The target is a Cupin 2 conserved barrel domain-containing protein from Thermodesulfobacteriota: MSEIKSVGTMQLIDNYDALKYYPTGVEGDLAPMLHGEHLSSHAMIIPPGFYPPHSHPMELLIICVKGSCDIFQGDGSVRGVMNPGSVALVPPNAEIGQEIHGPEPCQILVMVAPTVRTREEFVAMLDKASV

The starting binder is an antibody Fv: VH: QVQLKESGPGLVQPSQTLSLTCTVSGFSLTSANINWVRQATGRGLEWMGGVEYDGDTEYNSALKSRLTITRDTSKSQVFLKMHSLQSEDTATYYCARVIKYPEQGRSVITAWGQGTTVTVSS VL: DIQMTQSPASLSASLGETVTIECRASEDISNNLAWYQQKPGKSPQLLIYNAKKLKTGVPSRFSGSGSGTQYSLKINSLQSEDVASYFCQHSIKLPWTFGGGTKLELK

Here is the predicted structure of the unmutated complex.
């Protein structure tokens, strides 16, 4: 059954939890969601651990939907806590580190601007790691 | 709670094969990079090799001819097998989790196991 | 292989002193340097990554500095729990190599 439904010119995913998740080798498992002209999105399940700061050239909007995650910059003195319902905006090239204390993984939804690849290209990148 | 725990024989004789197990918890091996590092009093810390989330392996060229790293992802276990042991292989062996950001050229060992001591003696 | 030269090999210091441990790489490692603390009888623990960045939870009396081939770990106001061996490590390319270690003891 298709994970993405058409609603006229719109696209719909019924439940991000029901998508196929792919290992990333970095921050847990990732499910590509929708990829439009200007925005793309994916879901992530991030296990407990310390994830050193890193950056992206794209702007990210992050929504925590389950579990808890510390987000930080630098040496960790600049930090905040994401709980379910928390939303964070990460400007282009800003560093973000994460720490998930557990025992449960942190689940987030990530919106990315601009779109840098098609959904098919993203799946192909992720799926080759499972061969 | 990220945890790694090594287990193995403790005492082995020269020329024998070492078999160690690293059992992980708190994360899936299909999303993690696990490396082996050993520590001998006279030789300090030495990176031995590792297995990546996709199953690819890398080995220190000094050990490659006698070292094999494998895993069983369903059991959350990583294995180290090293042939032709000698006294200089006496060390504490650690498994460790590595977080990599290839686009930024970064690799960081973020968690170490407790270590298991292996003595090679007659 | 990149050689990591660490000095001193051992040092003794009193509580409250400031100590500095040096680490030199045989070629440019572009801040791909970590420091580990290993307390007696324990496994190593990440202290500093990317040369200067403290892992979360590490006391601010620790600091890292340097660039290129020359790096330092500094401990201000030494505490008794800082008695440990300290190791630097580069991660710019395989094989990763470690400094020889510095054993820190109290006087």
């Amino acid at each position: 059954m298709s994970e993405i439904k058409s609603v006229g010119t719109m696209q719909l995913i019924d439940n991000y939890d029901a998508l196929k998740y792919y290992p990333t080798g970095v921050e847990g498992d990732l499910a590509p969601m929708l990829h439009g002209e200007h925005l793309s999105s994916h879901a992530m399940i991030i296990p407990p651990g310390f994830y050193p700061p890193h950056s992206h050239p794209m702007e990210l909007l992050i929504i925590c939907v389950k579990g808890s995650c510390d987000i930080f910059q630098g040496d960790g003195s600049v930090r905040g806590v994401m709980n379910p319902g928390s939303v964070a905006l990460v400007p282009p090239n800003a560093e973000i580190g994460q720490e998930i204390h557990g025992p449960e993984p942190c689940q987030i939804l990530v919106m990315v601007a601009p779109t840098v690849r098609t959904r098919e290209e993203f799946v192909a990148m992720l799926d080759k790691a499972s061969v | 709670q990220v945890q790694l725990k090594e287990s193995g024989p403790g005492l082995v004789q020269p020329s024998q094969t070492l078999s160690l197990t690293c059992t992980v918890s708190g994360f899936s091996l299909t999303s993690a990079n696990i490396n082996w590092v050993r520590q001998a009093t006279g030789r300090g810390l030495e990176w031995m090799g590792g297995v990546e989330y996709d199953g690819d392996t890398e080995y220190n060229s000094a050990l490659k001819s006698r070292l094999t790293i494998t895993r069983d992802t369903s059991k959350s276990q990583v294995f180290l097998k090293m042939h032709s042991l000698q006294s200089e292989d006496t060390a504490t062996y650690y498994c460790a989790r590595v977080i990599k950001y290839p686009e930024q050229g970064r690799s960081v060992i973020t968690a170490w196991g407790q270590g298991t001591t292996v003595t090679v003696s007659s | 292989d990149i050689q990591m030269t660490q000095s001193p090999a051992s040092l003794s210091a009193s509580l409250g002193e400031t100590v500095t441990i040096e680490c030199r790489a045989s070629e440019d490692i572009s801040n791909n340097l970590a420091w580990y603390q290993q307390k007696p009888g324990k496994s190593p623990q990440l202290l500093i990554y990317n040369a200067k960045k403290l892992k979360t939870g590490v006391p601010s009396r620790f600091s890292g500095s340097g660039s290129g081939t020359q790096y330092s770990l500094k401990i201000n106001s030494l505490q008794s729990e800082d008695v440990a061996s300290y190791f630097c490590q580069h991660s710019i390319k395989l094989p990763w190599t470690f400094g020889g270690g510095t054993k820190l003891e109290l006087k």

The site centers on two target stretches, Pro23 to Asp29 and Pro47 to Ser55, with contributions from Phe72, Glu95, Glu99 and the C-terminal end. Numbering is sequential along each chain. Binder residues are marked heavy or light, and all others belong to the target. Every structure and binding effect here is computed rather than measured.

Light Thr56, in CDR-L2, rests against Phe50 and Phe72 and hydrogen bonds to Glu99. Does light T56M reduce the binder's affinity?

Result: Yes, predicted affinity falls. Methionine touches Phe72 and Gly76 but loses Phe50 and the bond to Glu99, suggesting that a small hydroxyl-bearing side chain fits better. The starting design remains the parent sequence.

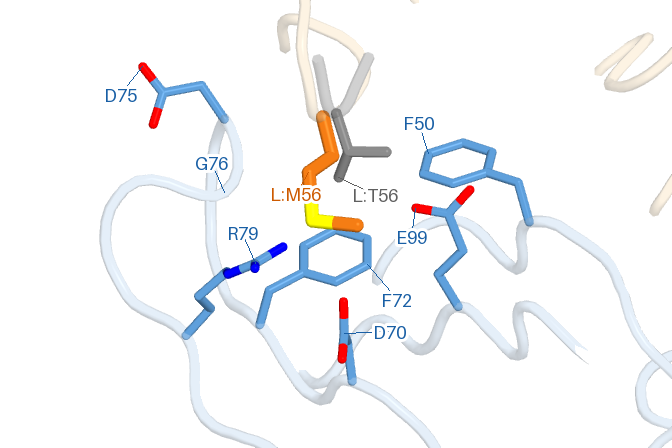
Light T56M, with the old side chain gray, the new one orange, and target residues including Phe50, Phe72 and Glu99 blue. Each close-up shows one of several predicted models, with close polar atoms joined by dashes; the text goes by what most predictions agree on, which may be fewer bonds.

Heavy Tyr53, in CDR-H2, lies against Pro23, Thr24, Gly25 and Ala129. What does heavy Y53N do to affinity?

Result: It lowers it in the model, and is dropped. Asparagine reaches only Gly25, so in this setting the ring's broader coverage seems to be missed.

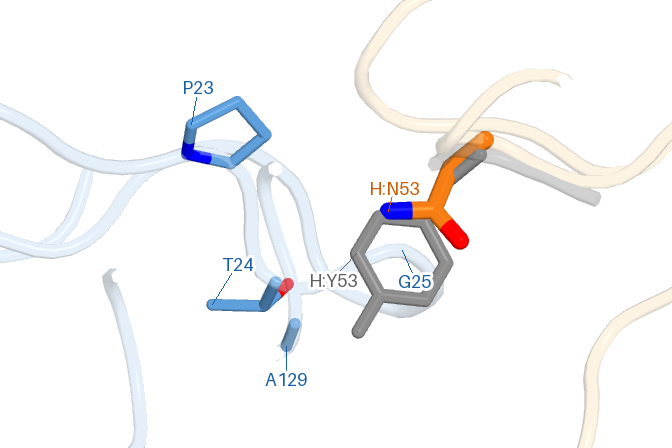
Heavy Y53N beside target Pro23, Thr24, Gly25 and Ala129.

Heavy Tyr101, in CDR-H3, contacts Val26, Pro52 and His54 and hydrogen bonds to Glu27 and the Pro52 backbone. Is the binder improved by replacing both tyrosines, with heavy Y53S and Y101N?

Result: It appears not; predicted binding is far worse. No reliable bound arrangement emerges. Losing both rings probably removes too much contact surface, though their shares cannot be separated.

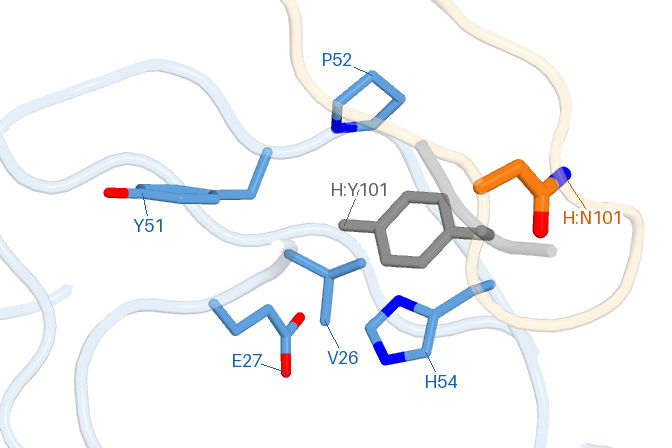
Heavy Y101N among target Val26, Glu27, Pro52 and His54.

Heavy Y53A removes the ring beside Gly25, while light T56V swaps the hydroxyl near Glu99 for a methyl. Is binding preserved when they are combined?

Result: No, it is predicted to drop sharply. The antibody cannot be placed with confidence, so lost packing and hydrogen bonding are only a plausible explanation.

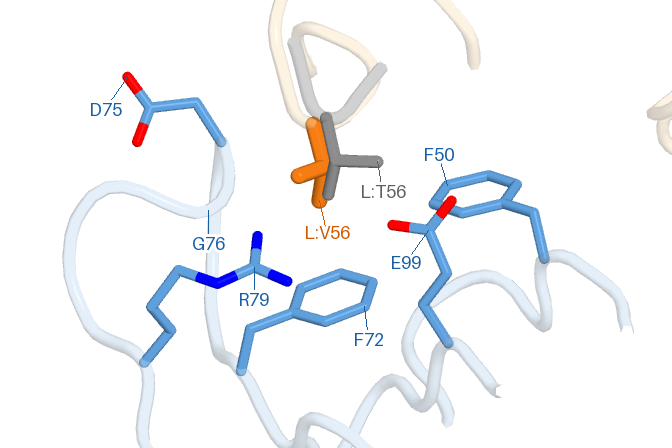
Light T56V near target Phe50, Phe72 and Glu99.

In CDR-H1, heavy Thr30 grazes Pro23, while heavy Ser31 touches Gly28 and hydrogen bonds to Asp29. Claim: a design with heavy T30R and S31N binds about as well as the parent sequence. True or false?

Result: False; it is predicted to bind better and becomes the parent sequence. Both new residues pack against Pro23. The asparagine keeps serine's contacts and adds hydrogen bonds to the backbone of Thr24, Gly25 and Gly28. A closer fit to this loop may outweigh losses elsewhere, including the bond from heavy Asn33 to Gly25, but neither substitution can take sole credit.

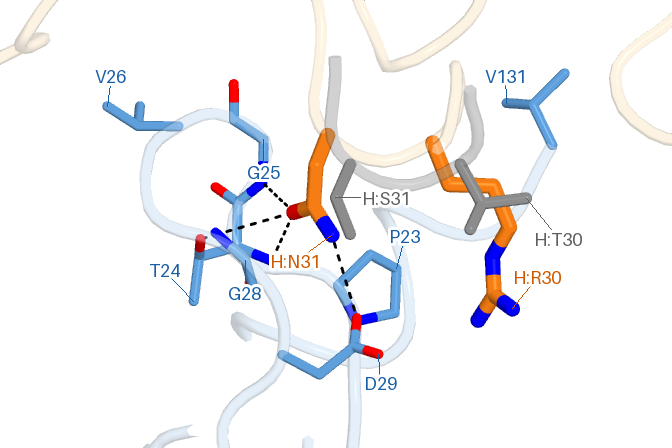
Heavy T30R and S31N beside target Pro23, Thr24, Gly25, Gly28 and Asp29.

Heavy Asp54 now only brushes Ala129 and Val131. Does heavy D54W reduce affinity?

Result: Yes, computed affinity declines. Tryptophan merely skims Ala129, so its large ring probably finds nowhere to bury itself.

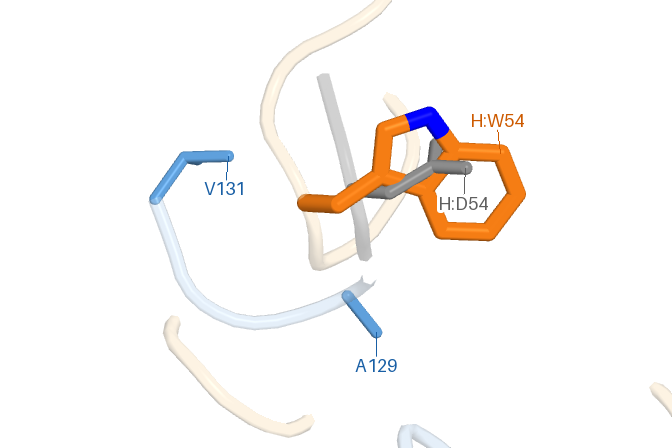
Heavy D54W near target Ala129 and Val131.

Heavy Lys100 scarcely reaches Val26, and light Asn32 has no lasting target contact. What do heavy K100L and light N32L together do to affinity?

Result: They lower predicted affinity greatly. Neither leucine engages the target more than its predecessor, and the contacts do not explain so large a loss. An effect on loop shape is possible.

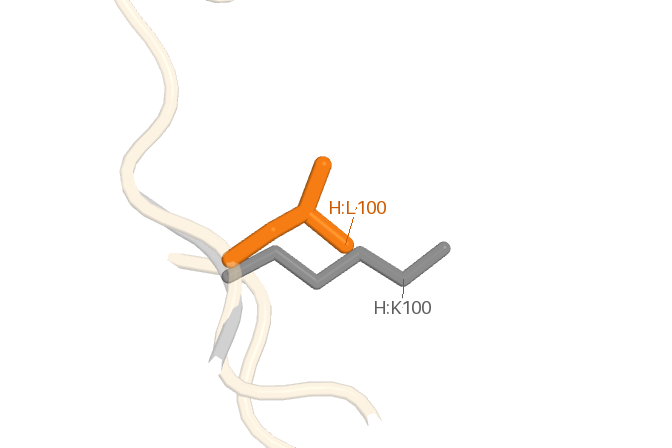
Heavy K100L, with no target residue near enough to draw.

Heavy Phe27 touches Pro47, heavy Tyr101 bridges the two main stretches, and light Lys55 and Thr56 both meet Phe50. Is the binder improved by heavy F27W and Y101L with light K55R and T56G?

Result: It appears not; modelled binding worsens greatly, leaving no trustworthy complex to inspect. Disturbing several contact patches at once is the likely cause.

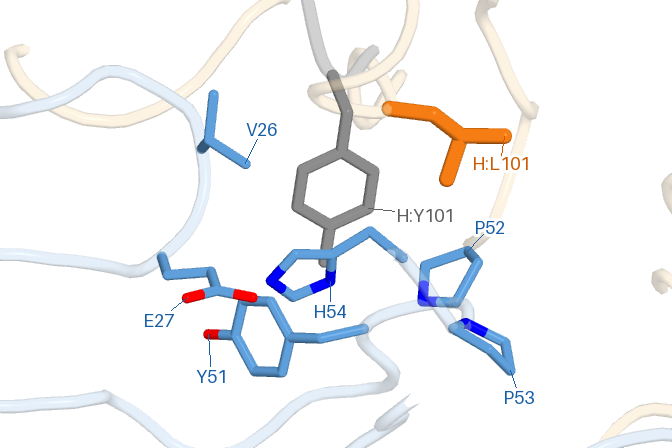
Heavy Y101L among target Val26, Glu27, Pro52 and His54.

Heavy Asn31 hydrogen bonds to Asp29 and the loop backbone before it. Is binding preserved in the heavy N31L design?

Result: Yes, predicted binding is essentially preserved, and the parent sequence keeps asparagine. Leucine gives up those bonds but packs against Pro23, Gly28, Asp29 and Pro47. Meanwhile heavy Arg30 forms a salt bridge with Asp29, and heavy Asn33 regains its bond to Gly25. These gains may offset the loss.

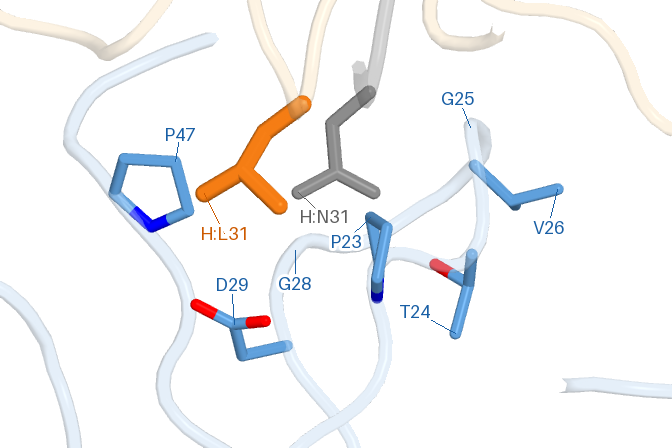
Heavy N31L beside target Pro23, Gly28, Asp29 and Pro47.

Heavy N31H puts a ring in place of that same loop-binding asparagine. Claim: this design and the parent sequence bind about equally. True or false?

Result: False; it is predicted to bind far worse. Histidine touches Gly28, Asp29 and Pro47 and still bonds to Asp29, but loses Pro23 and the backbone bonds. Its rigid ring may match neither asparagine's bonding nor leucine's fit.

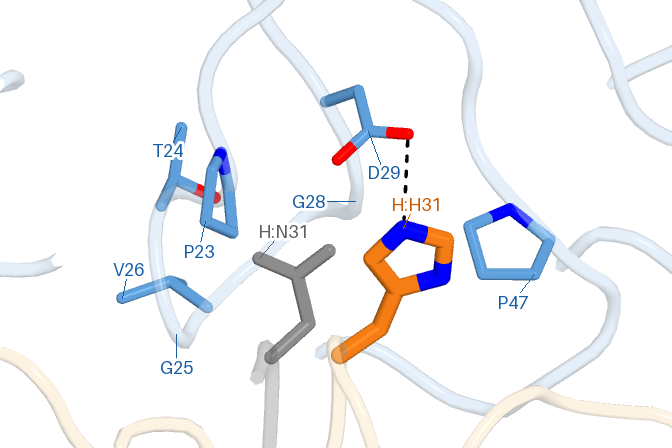
Heavy N31H beside target Pro23, Gly28, Asp29 and Pro47.

Heavy Gln104 joins heavy Tyr101 against His54 and hydrogen bonds to the Ser55 backbone. Do heavy Y101L and Q104N together reduce affinity?

Result: Yes, they are expected to reduce it. Leucine only grazes Pro52 and Pro53, and asparagine makes no persistent contact. Both seem too short to reach the old partners, and leucine lacks tyrosine's hydroxyl.

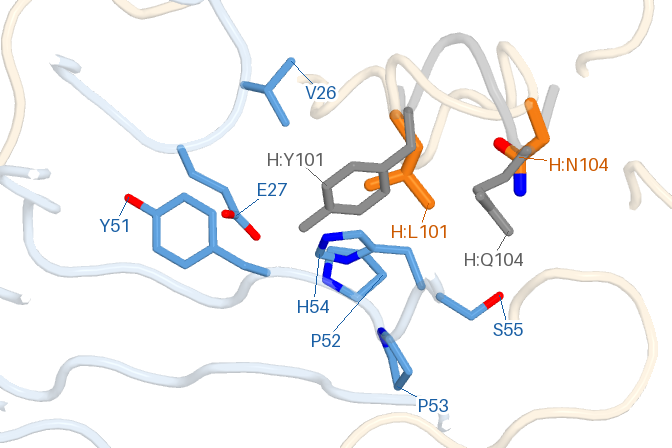
Heavy Y101L and Q104N near target Glu27, Pro52, His54 and Ser55.

Light Lys53 forms a salt bridge with Glu95. Light K53G is combined with light T56I beside Phe50, heavy F27R beside Pro47 and heavy Y101N beside Pro52. What does this set do to affinity?

Result: It lowers predicted affinity steeply, and the binding geometry becomes uncertain. Removing aromatic packing and polar pairings together probably costs too much, but no single substitution can be blamed.

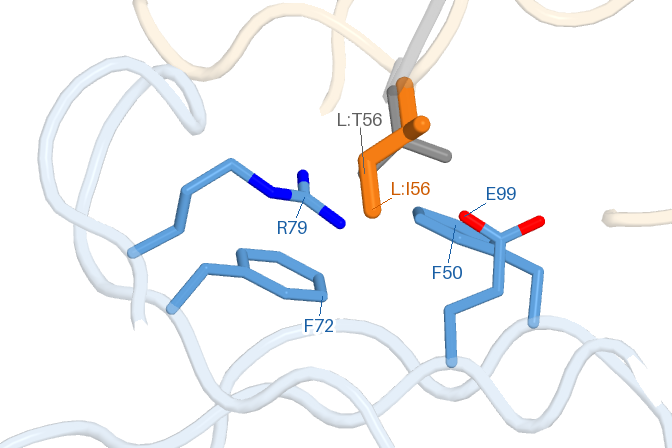
Light T56I near target Phe50, Phe72, Arg79 and Glu99.

Heavy Thr110, in CDR-H3, sits against Phe50 and Pro52. Is the binder improved by heavy T110V?

Result: It appears so; predicted binding strengthens, and the substitution joins the parent sequence. Valine keeps the same partners, and a methyl in place of the hydroxyl likely suits their nonpolar rings. Light Leu46 also gains contact with Phe50, and heavy Gln3 bonds to the Pro48 backbone as heavy Val2 loses touch with that proline.

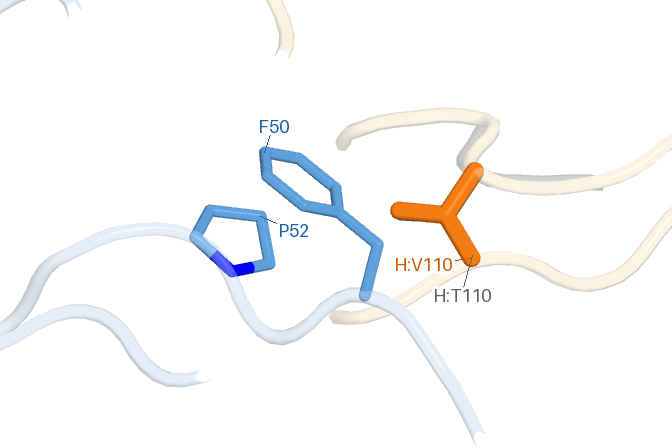
Heavy T110V beside target Phe50 and Pro52.

Heavy Tyr53 now touches Gly25 and Ala129, while heavy Glu52, Asp54 and Arg106 have no consistent target contacts. Is binding preserved with heavy E52D, Y53N, D54N and R106K?

Result: Preserved and improved in the prediction, so all four enter the parent sequence. Heavy Asn53 touches Gly25 and heavy Asn54 meets Val131, while the other two remain unengaged. Heavy Y53N was unfavorable alone, so its companions or the changes adopted since may compensate. The contacts do not establish how.

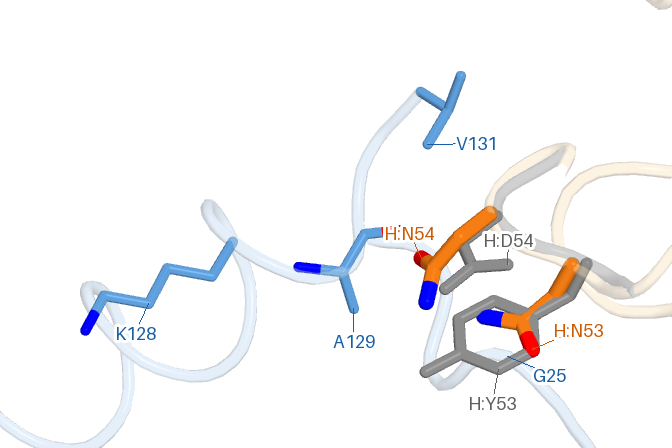
Heavy Y53N and D54N near target Gly25, Lys128, Ala129 and Val131.

Heavy Gln104 still leans on His54 and bonds to the Ser55 backbone. Claim: the heavy Q104H design and the parent sequence bind about equally. True or false?

Result: True, predicted binding is about equal, and glutamine stays. Histidine keeps both interactions and adds packing against Ser55, apparently doing much the same job.

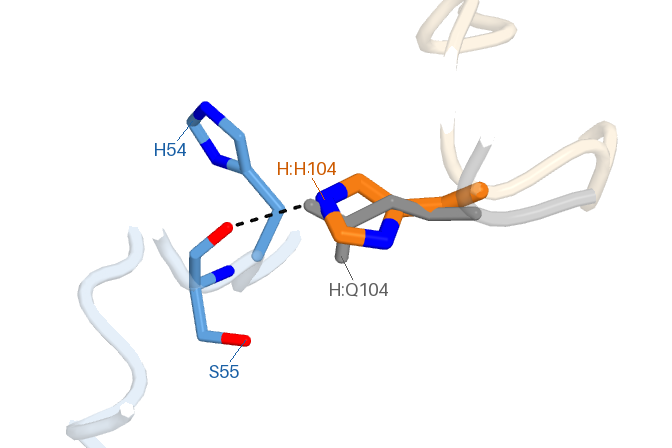
Heavy Q104H beside target His54 and Ser55.

The best design carries heavy T30R, S31N, E52D, Y53N, D54N, R106K and T110V, with the light chain unchanged. Its interface is confidently modelled, and it is predicted to bind far better than the start.

Its sequence is: VH: QVQLKESGPGLVQPSQTLSLTCTVSGFSLRNANINWVRQATGRGLEWMGGVDNNGDTEYNSALKSRLTITRDTSKSQVFLKMHSLQSEDTATYYCARVIKYPEQGKSVIVAWGQGTTVTVSS VL: DIQMTQSPASLSASLGETVTIECRASEDISNNLAWYQQKPGKSPQLLIYNAKKLKTGVPSRFSGSGSGTQYSLKINSLQSEDVASYFCQHSIKLPWTFGGGTKLELK

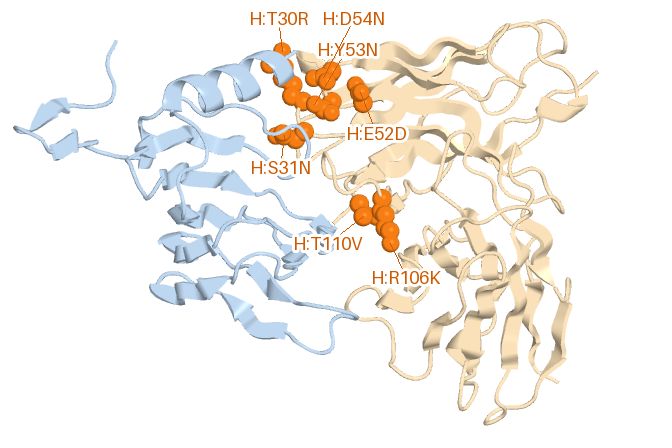
The final complex, with the target pale blue, the binder pale orange and side chains that differ from the start as orange spheres.

The predictions favor a binder that covers target Phe50 and Pro52 with nonpolar surface. Valine at heavy 110 is the one individually demonstrated gain in the models, and it works alongside heavy Ile99 and Val108 and light Leu46 and Tyr49. They also favor keeping heavy Tyr101, whose ring and hydrogen bonds link the two target stretches, and light Thr56, whose small polar side chain meets Glu99. Every design replacing either fares worse, although heavy Tyr101 is never changed alone.

Along the loop from Pro23 to Asp29, the preference is for heavy Arg30 paired with asparagine or leucine at heavy 31. Heavy 104 appears to want a polar side chain long enough to reach the Ser55 backbone, such as glutamine or histidine. Heavy Asp52, Asn53, Asn54 and Lys106 are supported only as a group.

The predictions argue against histidine at heavy 31, tryptophan at heavy 54, methionine at light 56 and shrinking heavy Tyr53 on its own. They also disfavor paired leucines at heavy 100 and light 32, even though those positions hardly meet the target.